The target was an SH3 domain-containing protein from Ascaridoidea, a group of roundworms; the sequence used may be just one domain of it.

Target sequence: MTQVRAVYEFEAQPNSGELSISVDEVLTVLREGIEGGWLEGRNSRGQLGLFPESYVVKIDPTAAAPVCVFSFFLFDQKLLLK

The starting binder was an antibody Fv, made of heavy and light variable domains: VH: EVQLVESGGGLVQPGGSLRLSCAASEIISDKATLRWVRQAPGKGLEWVSDIIGNRAKYYADSVKGRFSISRDNSKNTMYLQMSDLRAEDTAVYYCARLEYIDEYLKEVWGQGTTVTVSS VL: DIQMTQSPASLSASVGDRVTISCQASQDVDEEVNWYQHKPGRAPKLLIFDASNLQTGVPSRFSGSGSGTHFTLTISSLQPEDIATYYCLQYRRSPVTFGGGTKVEIK

Modelled complex:
């Protein structure tokens, strides 16, 4: 499953279908391709909802401990552009 | 258990409009996905539209710009406003409610309402 | 858009046979594939969600497997009431897409 980490805090509006996220929180992505720059995801407590795609960064499960800043930076930057 | 009942189908001329309703027997969570799926005569299933809460609305390319999904939480009802109807929109339209609870998918379907677009 | 390609388009099998239906996604969809049974005049019925999870109330002869781009639905022992058209659906990316369906008949 694709995972992301929140880099900004986002507070959901009432009755919106949105999910509040906190900085450094890890979420699982459920649906992409949502108009307006949203992702549908699930937090570690099992709660579902929408959060801004631009407020999170993709986590590469195959990237162990980083050994080179340039390699990690380029890899991470390309994931964010998707 | 939640039950869904569609209504609003019927015969309409090309270019006409119809509003389909999908009434739920219980309160619909703002985390649930409400979905329209249709099947034209002799064809397979086709996804039409989803809505989550009051913010995320999704449409198949074939209906974008002509159909509008909405919900009224005070009536536990979802709507599909269909405009500029065409012969290819003739189908049985089903509504569904999908919600994950504790990693299990609760999914309920209505029995369908028939839309016929004909001169 | 993600295209879901089912095979075969139709099949005929005997009661008690093991039946396998395939679904190929044009892009990686993780495990976000559901399988539906659809009989004429009835609403679609969810059989398997998220590739491999059996829905409550569905007979245990139905099972699903796969991840990424290749998925299968298996009926371990075909029964007369399993005559239907079966569809895969991906929801990993909008627009949500169904496969073209597999019509299953009894010989």
């Amino acid at each position: 499953m694709t995972q992301v980490r929140a880099v900004y805090e986002f507070e959901a509006q009432p009755n919106s279908g949105e999910l509040s996220i906190s900085v450094d929180e890890v979420l699982t992505v459920l649906r992409e391709g949502i108009e307006g720059g949203w992702l549908e995801g699930r937090n570690s407590r099992g709660q579902l909802g929408l959060f801004p795609e631009s407020y999170v960064v993709k986590i590469d499960p195959t990237a162990a401990a980083p050994v080179c800043v340039f390699s990690f930076f380029l890899f991470d930057q390309k994931l964010l552009l998707k | 258990e939640v039950q869904l009942v569609e209504s609003g189908g019927g015969l309409v001329q090309p270019g006409g409009s119809l509003r389909l309703s999908c009434a739920a027997s219980e309160i619909i969570s703002d985390k649930a996905t409400l979905r329209w799926v249709r099947q034209a005569p002799g064809k397979g299933l086709e996804w039409v539209s989803d809505i989550i809460g009051n913010r995320a609305k999704y449409y198949a390319d074939s209906v974008k710009g002509r159909f509008s999904i909405s919900r009224d939480n005070s009536k536990n009802t979802m709507y599909l406003q269909m405009s500029d109807l065409r012969a290819e929109d003739t189908a049985v339209y089903y509504c569904a409610r999908l919600e994950y609870i504790d990693e299990y998918l609760k999914e309920v379907w209505g029995q369908g309402t028939t839309v016929t677009v004909s001169s | 858009d993600i295209q879901m390609t089912q095979s075969p388009a139709s099949l005929s099998a005997s009661v008690g046979d093991r039946v396998t239906i395939s679904c190929q996604a044009s892009q990686d969809v993780d495990e976000e594939v559901n399988w539906y049974q659809h009989k004429p005049g009835r609403a679609p019925k969810l059989l398997i969600f998220d590739a491999s999870n059996l829905q409550t109330g569905v007979p245990s002869r139905f099972s699903g497997s796969g991840s990424g781009t290749h998925f299968t639905l298996t009926i371990s022992s075909l029964q007369p009431e399993d005559i239907a058209t079966y569809y895969c659906l991906q929801y990993r990316r909008s627009p949500v897409t169904f496969g073209g369906g597999t019509k299953v008949e009894i010989k």

The site combined strand residues (V29 to R31, W38, E40, R42 and L48 to L50) with loop residues (M1, T2, Q13, N15 to L19 and E32 to E35). Below, H: and L: mark the binder's heavy and light chains, residues without a prefix belong to the target, and numbering is sequential along each chain. None of these binders was made or tested, so every structure and outcome is a computed prediction.

Each variant was compared with the reference, the best design up to that point. The first reference was the starting Fv, which could not be placed reliably on the target.

The first variant, H:D30R + L:S94R, put arginines into CDR-H1 and CDR-L3, replacing residues with no known target partners. The predicted consequence was worse binding. The variant's placement was also uncertain, so no contacts could explain the loss.

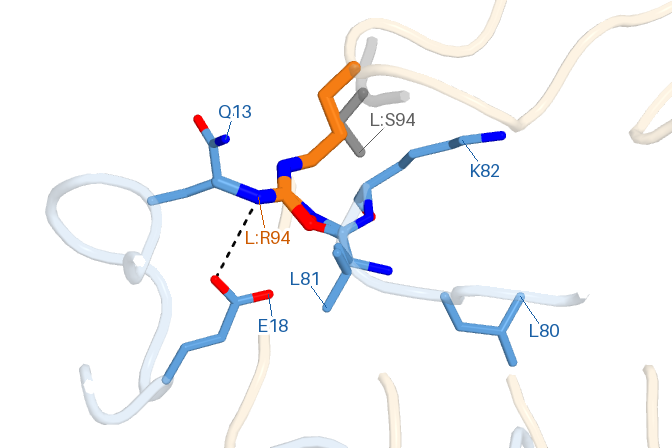
L:S94R near target Q13, E18 and L80 to K82, with the old binder laid onto the new pose, the old side chain gray, the new one orange and target residues blue. Here and below, any dashes link polar atoms that lie close in one sampled model; only those that persist from model to model count as bonds in the text.

H:D30E + H:D50S lengthened an acid in CDR-H1 and removed one from CDR-H2; neither aspartate had an assignable contact. Predicted affinity was lower than the reference's. The Fv still found no dependable position, leaving the cause open.

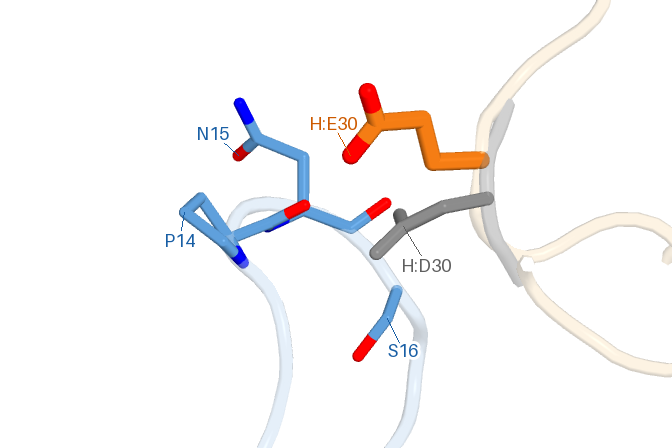
H:D30E near target P14, N15 and S16, with the old binder laid onto the new pose.

H:R55T + L:R92Q swapped two arginines, their partners likewise unknown, for neutral polar residues. For this binder, the pair was predicted to hinder binding. Losing positive charge may have mattered beside a site with several glutamates, but no trustworthy structure supported that idea.

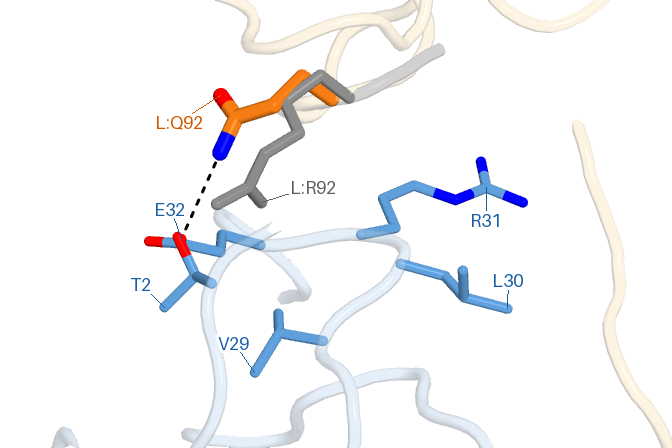
L:R92Q with target T2 and V29 to E32.

H:I52Y + L:R92Y placed tyrosines in CDR-H2 and CDR-L3, where the old residues' contacts were undefined. Once they were introduced, the modelled interaction weakened. Tyrosine is common in antibody interfaces, yet here the binding mode stayed unresolved and offered no explanation.

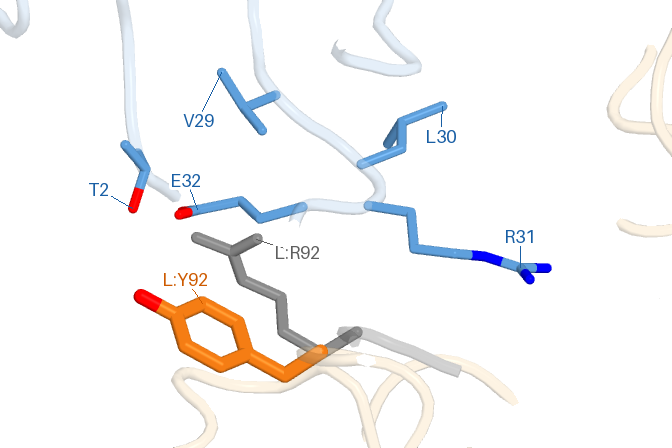
L:R92Y with target T2 and V29 to E32.

H:D30N + H:K31T neutralized adjacent CDR-H1 charges that had no established partners. This variant was expected to bind about as strongly as the reference. H:N30 lay against N15 and hydrogen-bonded to it, while H:T31 grazed L48. Those contacts brought no clear advantage, and the starting Fv remained the reference.

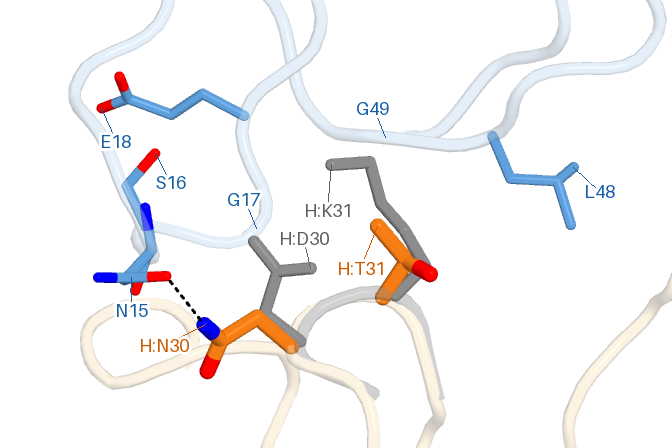
H:D30N + H:K31T with target N15 to E18, L48 and G49.

L:Y91N + L:S94N installed asparagines at two CDR-L3 positions whose contacts were also unknown. Predicted binding improved greatly, and this variant became the reference. L:N94 formed a hydrogen bond to R31, and L:N91 brushed L30 and R31. An asparagine's carbonyl oxygen can accept a hydrogen bond from arginine, so R31 plausibly gave the loop an anchor. Removing the bulky tyrosine may also have made room, but the two edits could not be separated.

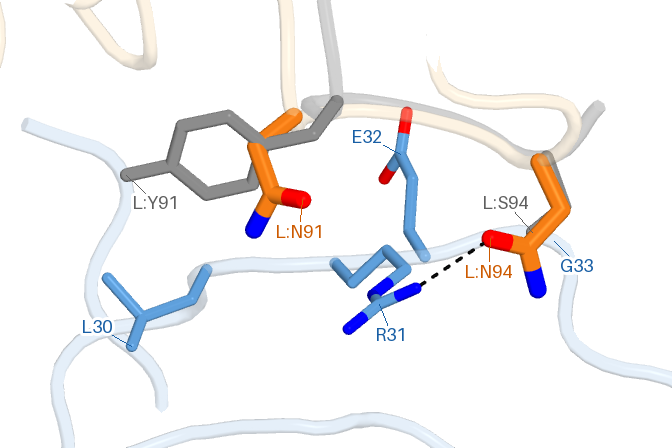
L:Y91N + L:S94N with target L30 to G33.

L:R92K + L:R93K exchanged the arginines between those asparagines for lysines. Both had rested against E32 and formed salt bridges with it. L:R92 had also hydrogen-bonded to T2 and the backbone of V29 and L30, and made a backbone-to-backbone bond with E32. Computed affinity fell far below the reference's, and the Fv could no longer be placed reliably. Lysine keeps the charge but lacks arginine's flat guanidinium group, which can bond in several directions at once. Giving up both such groups may have been too much for this design.

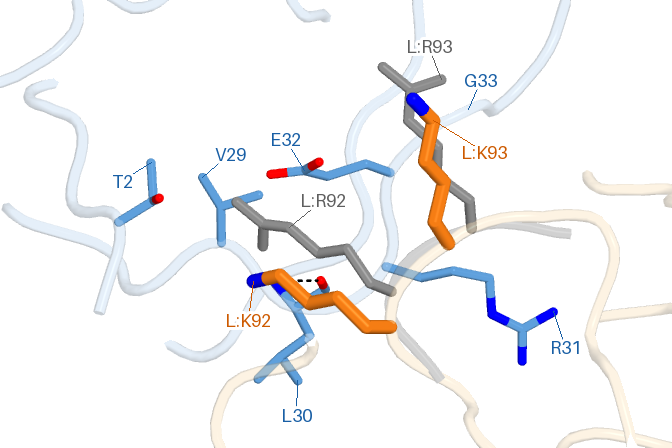
L:R92K + L:R93K with target T2 and V29 to G33.

L:E32Y + L:R92Y replaced a CDR-L1 glutamate that leaned on L30, along with the arginine that linked T2, V29, L30 and E32. This pair was predicted to hinder binding severely, and no dependable complex emerged. Tyrosine could not reproduce the salt bridge to the target's E32, and the two rings may have crowded the space beside L30.

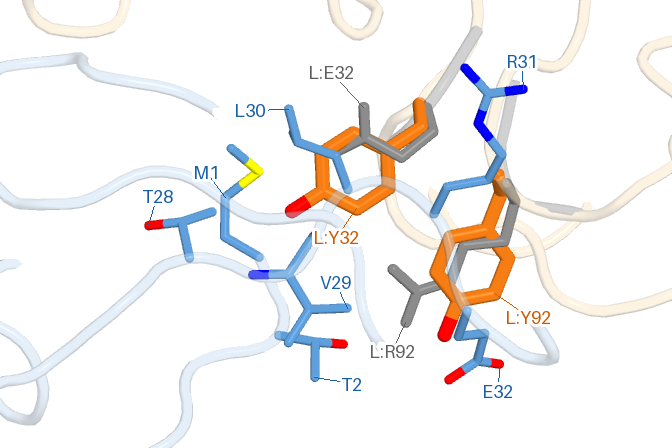
L:E32Y + L:R92Y with target M1, T2 and T28 to E32, the variant laid onto the earlier design's pose.

H:Y58D + L:R92K changed a CDR-H2 tyrosine that rested on I34 and, again, the arginine that reached from T2 to E32. With these edits in place, the modelled interaction strengthened greatly, and both were carried forward. H:D58 sat against E35 and hydrogen-bonded to its backbone, despite the nearby negative side chain. L:K92 kept the bonds to the V29 and E32 backbone but lost the salt bridge and the bonds to T2 and L30.

Elsewhere, H:D30 and H:K31 gained hydrogen bonds to the backbone of S16 and L48, respectively, and H:K31 met G17. H:I52 left G17 and E40, and H:N54 lost its backbone bond with N15. The gain may therefore have come from the heavy chain settling differently. Lysine was evidently acceptable at L:92 in this setting, with L:R93 still beside it.

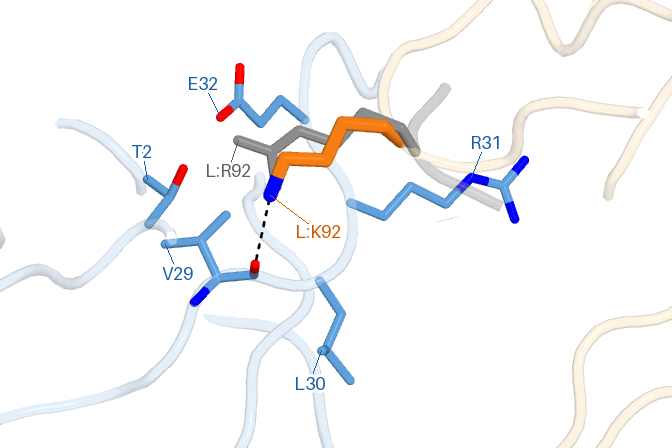
L:R92K with target T2 and V29 to E32.

H:I52H + H:D58Y replaced an isoleucine nestled against R31, I34 and L50, and returned tyrosine to the position bonded to the E35 backbone. The variant was expected to bind far more weakly than the reference, and its placement became uncertain. A polar histidine may have suited the hydrophobic I34 and L50 poorly, and the aspartate was gone too; either edit could have been responsible.

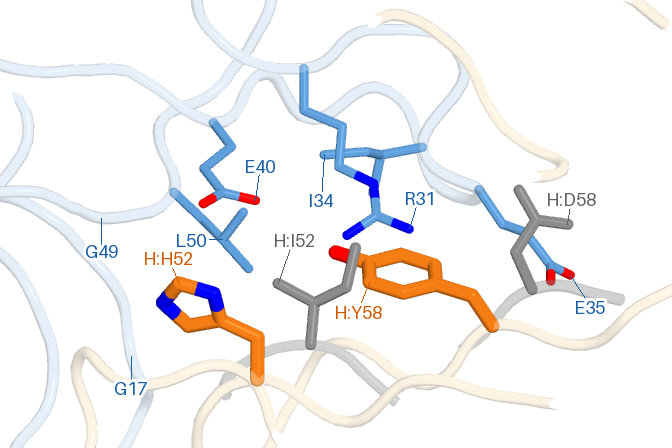
H:I52H + H:D58Y with target G17, R31, I34, E35, E40, G49 and L50.

H:E103Q + L:E32L removed two acids, one in CDR-H3 lying against R42 and one in CDR-L1 that by now only skimmed L30. Predicted binding improved, making this the new reference. H:Q103 stayed against R42, while L:L32 fitted against M1 and L30. Leucine probably suited those nonpolar neighbours better than a charged glutamate, although its share of the gain was not isolated. H:D30 also picked up G17 and the L:N91 backbone bonded to R31, while L:K92 lost its bond to V29 and L:N94 left I34.

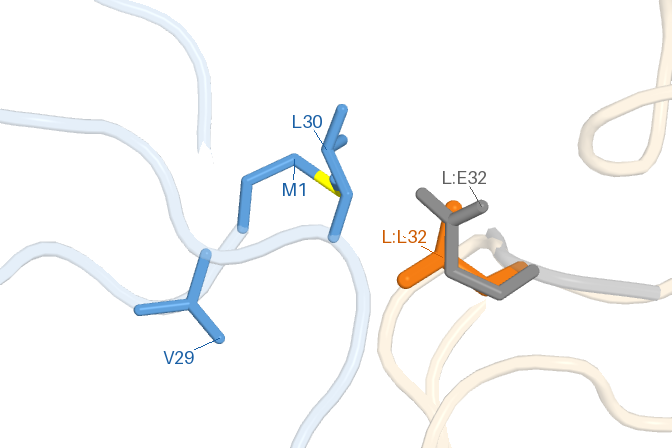
L:E32L with target M1, V29 and L30.

L:N91D + L:N94I changed both asparagines that hydrogen-bonded to R31; L:N94 had also made a backbone bond with E32. Computed affinity was about the same, so the reference stood. L:D91 formed a salt bridge with R31, and L:I94 covered R31, G33 and I34 while keeping the backbone bond. H:T33 gained a hydrogen bond to R31, but the salt bridges from H:D50 to R31 and L:K92 to E32 disappeared, as did H:K31's bond to the E18 backbone. R31 seemed to have traded partners with little net benefit.

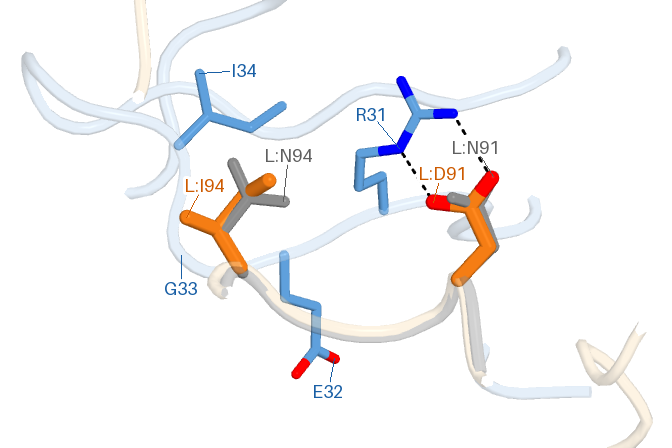
L:N91D + L:N94I with target R31 to I34.

L:R93K + L:N94H replaced an arginine that lay along E32 and G33, salt-bridging the former, and the asparagine bonded to R31 and the E32 backbone. The pair was predicted to be roughly neutral for binding and was not kept. L:K93 still touched E32 but without the salt bridge. L:H94 preserved the asparagine's hydrogen bonds and extended to G33 and I34. H:T33 engaged R31, while H:D30 left G17 and L:N91 lost its backbone bond to R31. Gains may have offset losses, and lysines at both L:92 and L:93 were tolerated in this background.

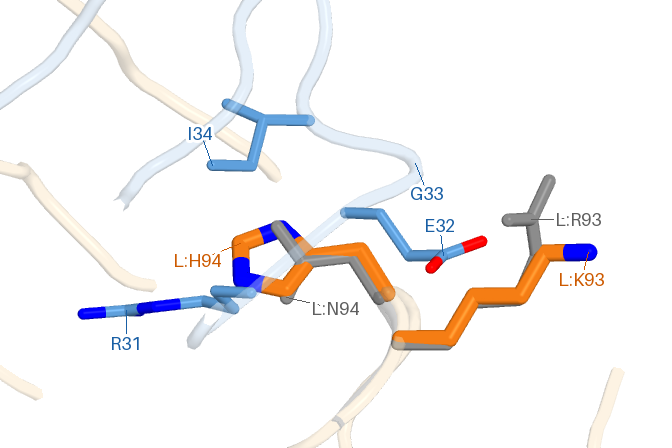
L:R93K + L:N94H with target R31 to I34.

H:D58Y + H:Y100W again replaced the aspartate bonded to the E35 backbone, and enlarged a CDR-H3 ring resting on L48. Once these were introduced, the modelled interaction weakened sharply. H:Y58 returned to I34 and H:W100 stayed on L48, but contacts were lost between H:D30 and G17, H:K31 and the L48 backbone, and H:Q103 and R42. Both variants that restored H:Y58 had fared much worse, which suggested that aspartate helped seat the heavy chain, though each carried a second edit.

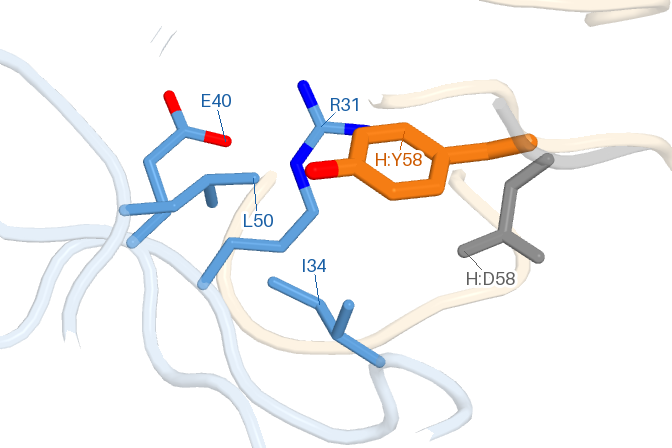
H:D58Y with target R31, I34, E40 and L50, the old binder laid onto the new pose.

H:R55S + L:D30F replaced an arginine that salt-bridged E18 and lay across W38 and L50, plus an aspartate that touched M1 and hydrogen-bonded to T2. This variant was expected to bind more weakly than the reference. H:S55 made no lasting contact, and L:F30 rested on M1 and T2 without the hydrogen bonds. Serine was probably too short to replace arginine, and phenylalanine had no polar group to offer. A new bond from H:T33 to R31 came with lost contacts from H:Q103 to R42, L:K92 to T2 and the L:N91 backbone to R31.

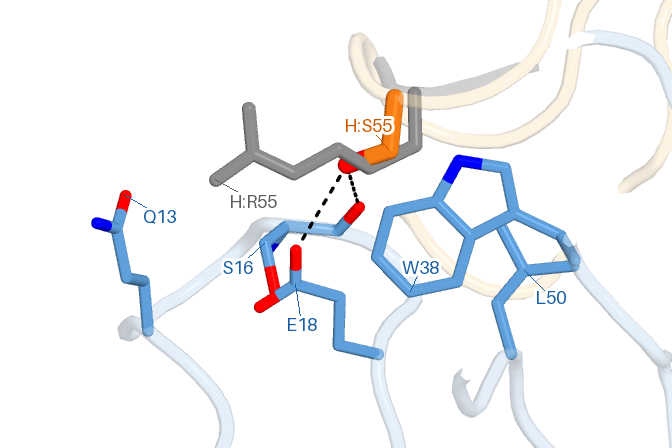
H:R55S with target Q13, S16, E18, W38 and L50.

The best design overall carried H:Y58D + H:E103Q + L:E32L + L:Y91N + L:R92K + L:S94N. It had a confidently modelled interface and was predicted to bind far better than the starting Fv.

Final sequence: VH: EVQLVESGGGLVQPGGSLRLSCAASEIISDKATLRWVRQAPGKGLEWVSDIIGNRAKDYADSVKGRFSISRDNSKNTMYLQMSDLRAEDTAVYYCARLEYIDQYLKEVWGQGTTVTVSS VL: DIQMTQSPASLSASVGDRVTISCQASQDVDELVNWYQHKPGRAPKLLIFDASNLQTGVPSRFSGSGSGTHFTLTISSLQPEDIATYYCLQNKRNPVTFGGGTKVEIK

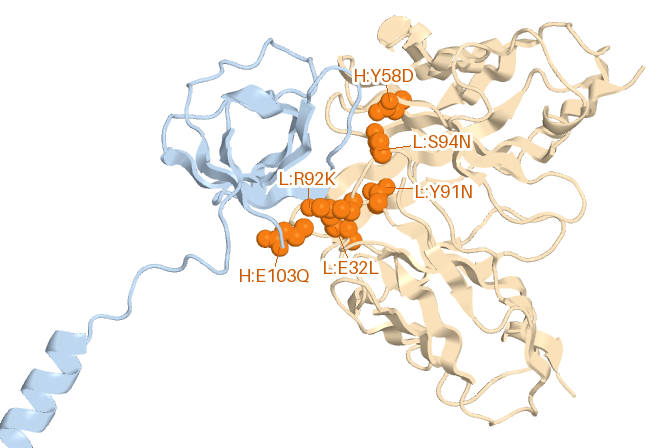
The whole final complex, with the target pale blue, the binder pale orange and side chains that differ from the start as orange spheres.

The predictions favored a binder centred on R31 and E32, with the caution that edits always came in pairs. R31 was best served by hydrogen-bond acceptors or acids: L:N91, L:N94 and H:D50. Aspartate at L:91 with isoleucine at L:94 did about as well, as did histidine at L:94 with lysine at L:93. The target's E32 suited positive side chains at L:92 and L:93, together with backbone bonds from L:92 and L:94.

Around that centre, the models favored leucine at L:32 against M1 and L30, a polar L:D30 for T2, and a short H:D58 at the E35 backbone. They retained a hydrophobic H:I52 on L50 and a long, positive H:R55 spanning E18, W38 and L50. H:D30 and H:K31 held backbone groups at S16 to E18 and L48, with H:Y100 on L48 and H:Q103 beside R42. The changes to avoid, on these predictions, were tyrosine at L:32, L:92 or a restored H:58, rings at H:52, and short neutral residues at H:55, all of which appeared only in variants that fell behind their reference.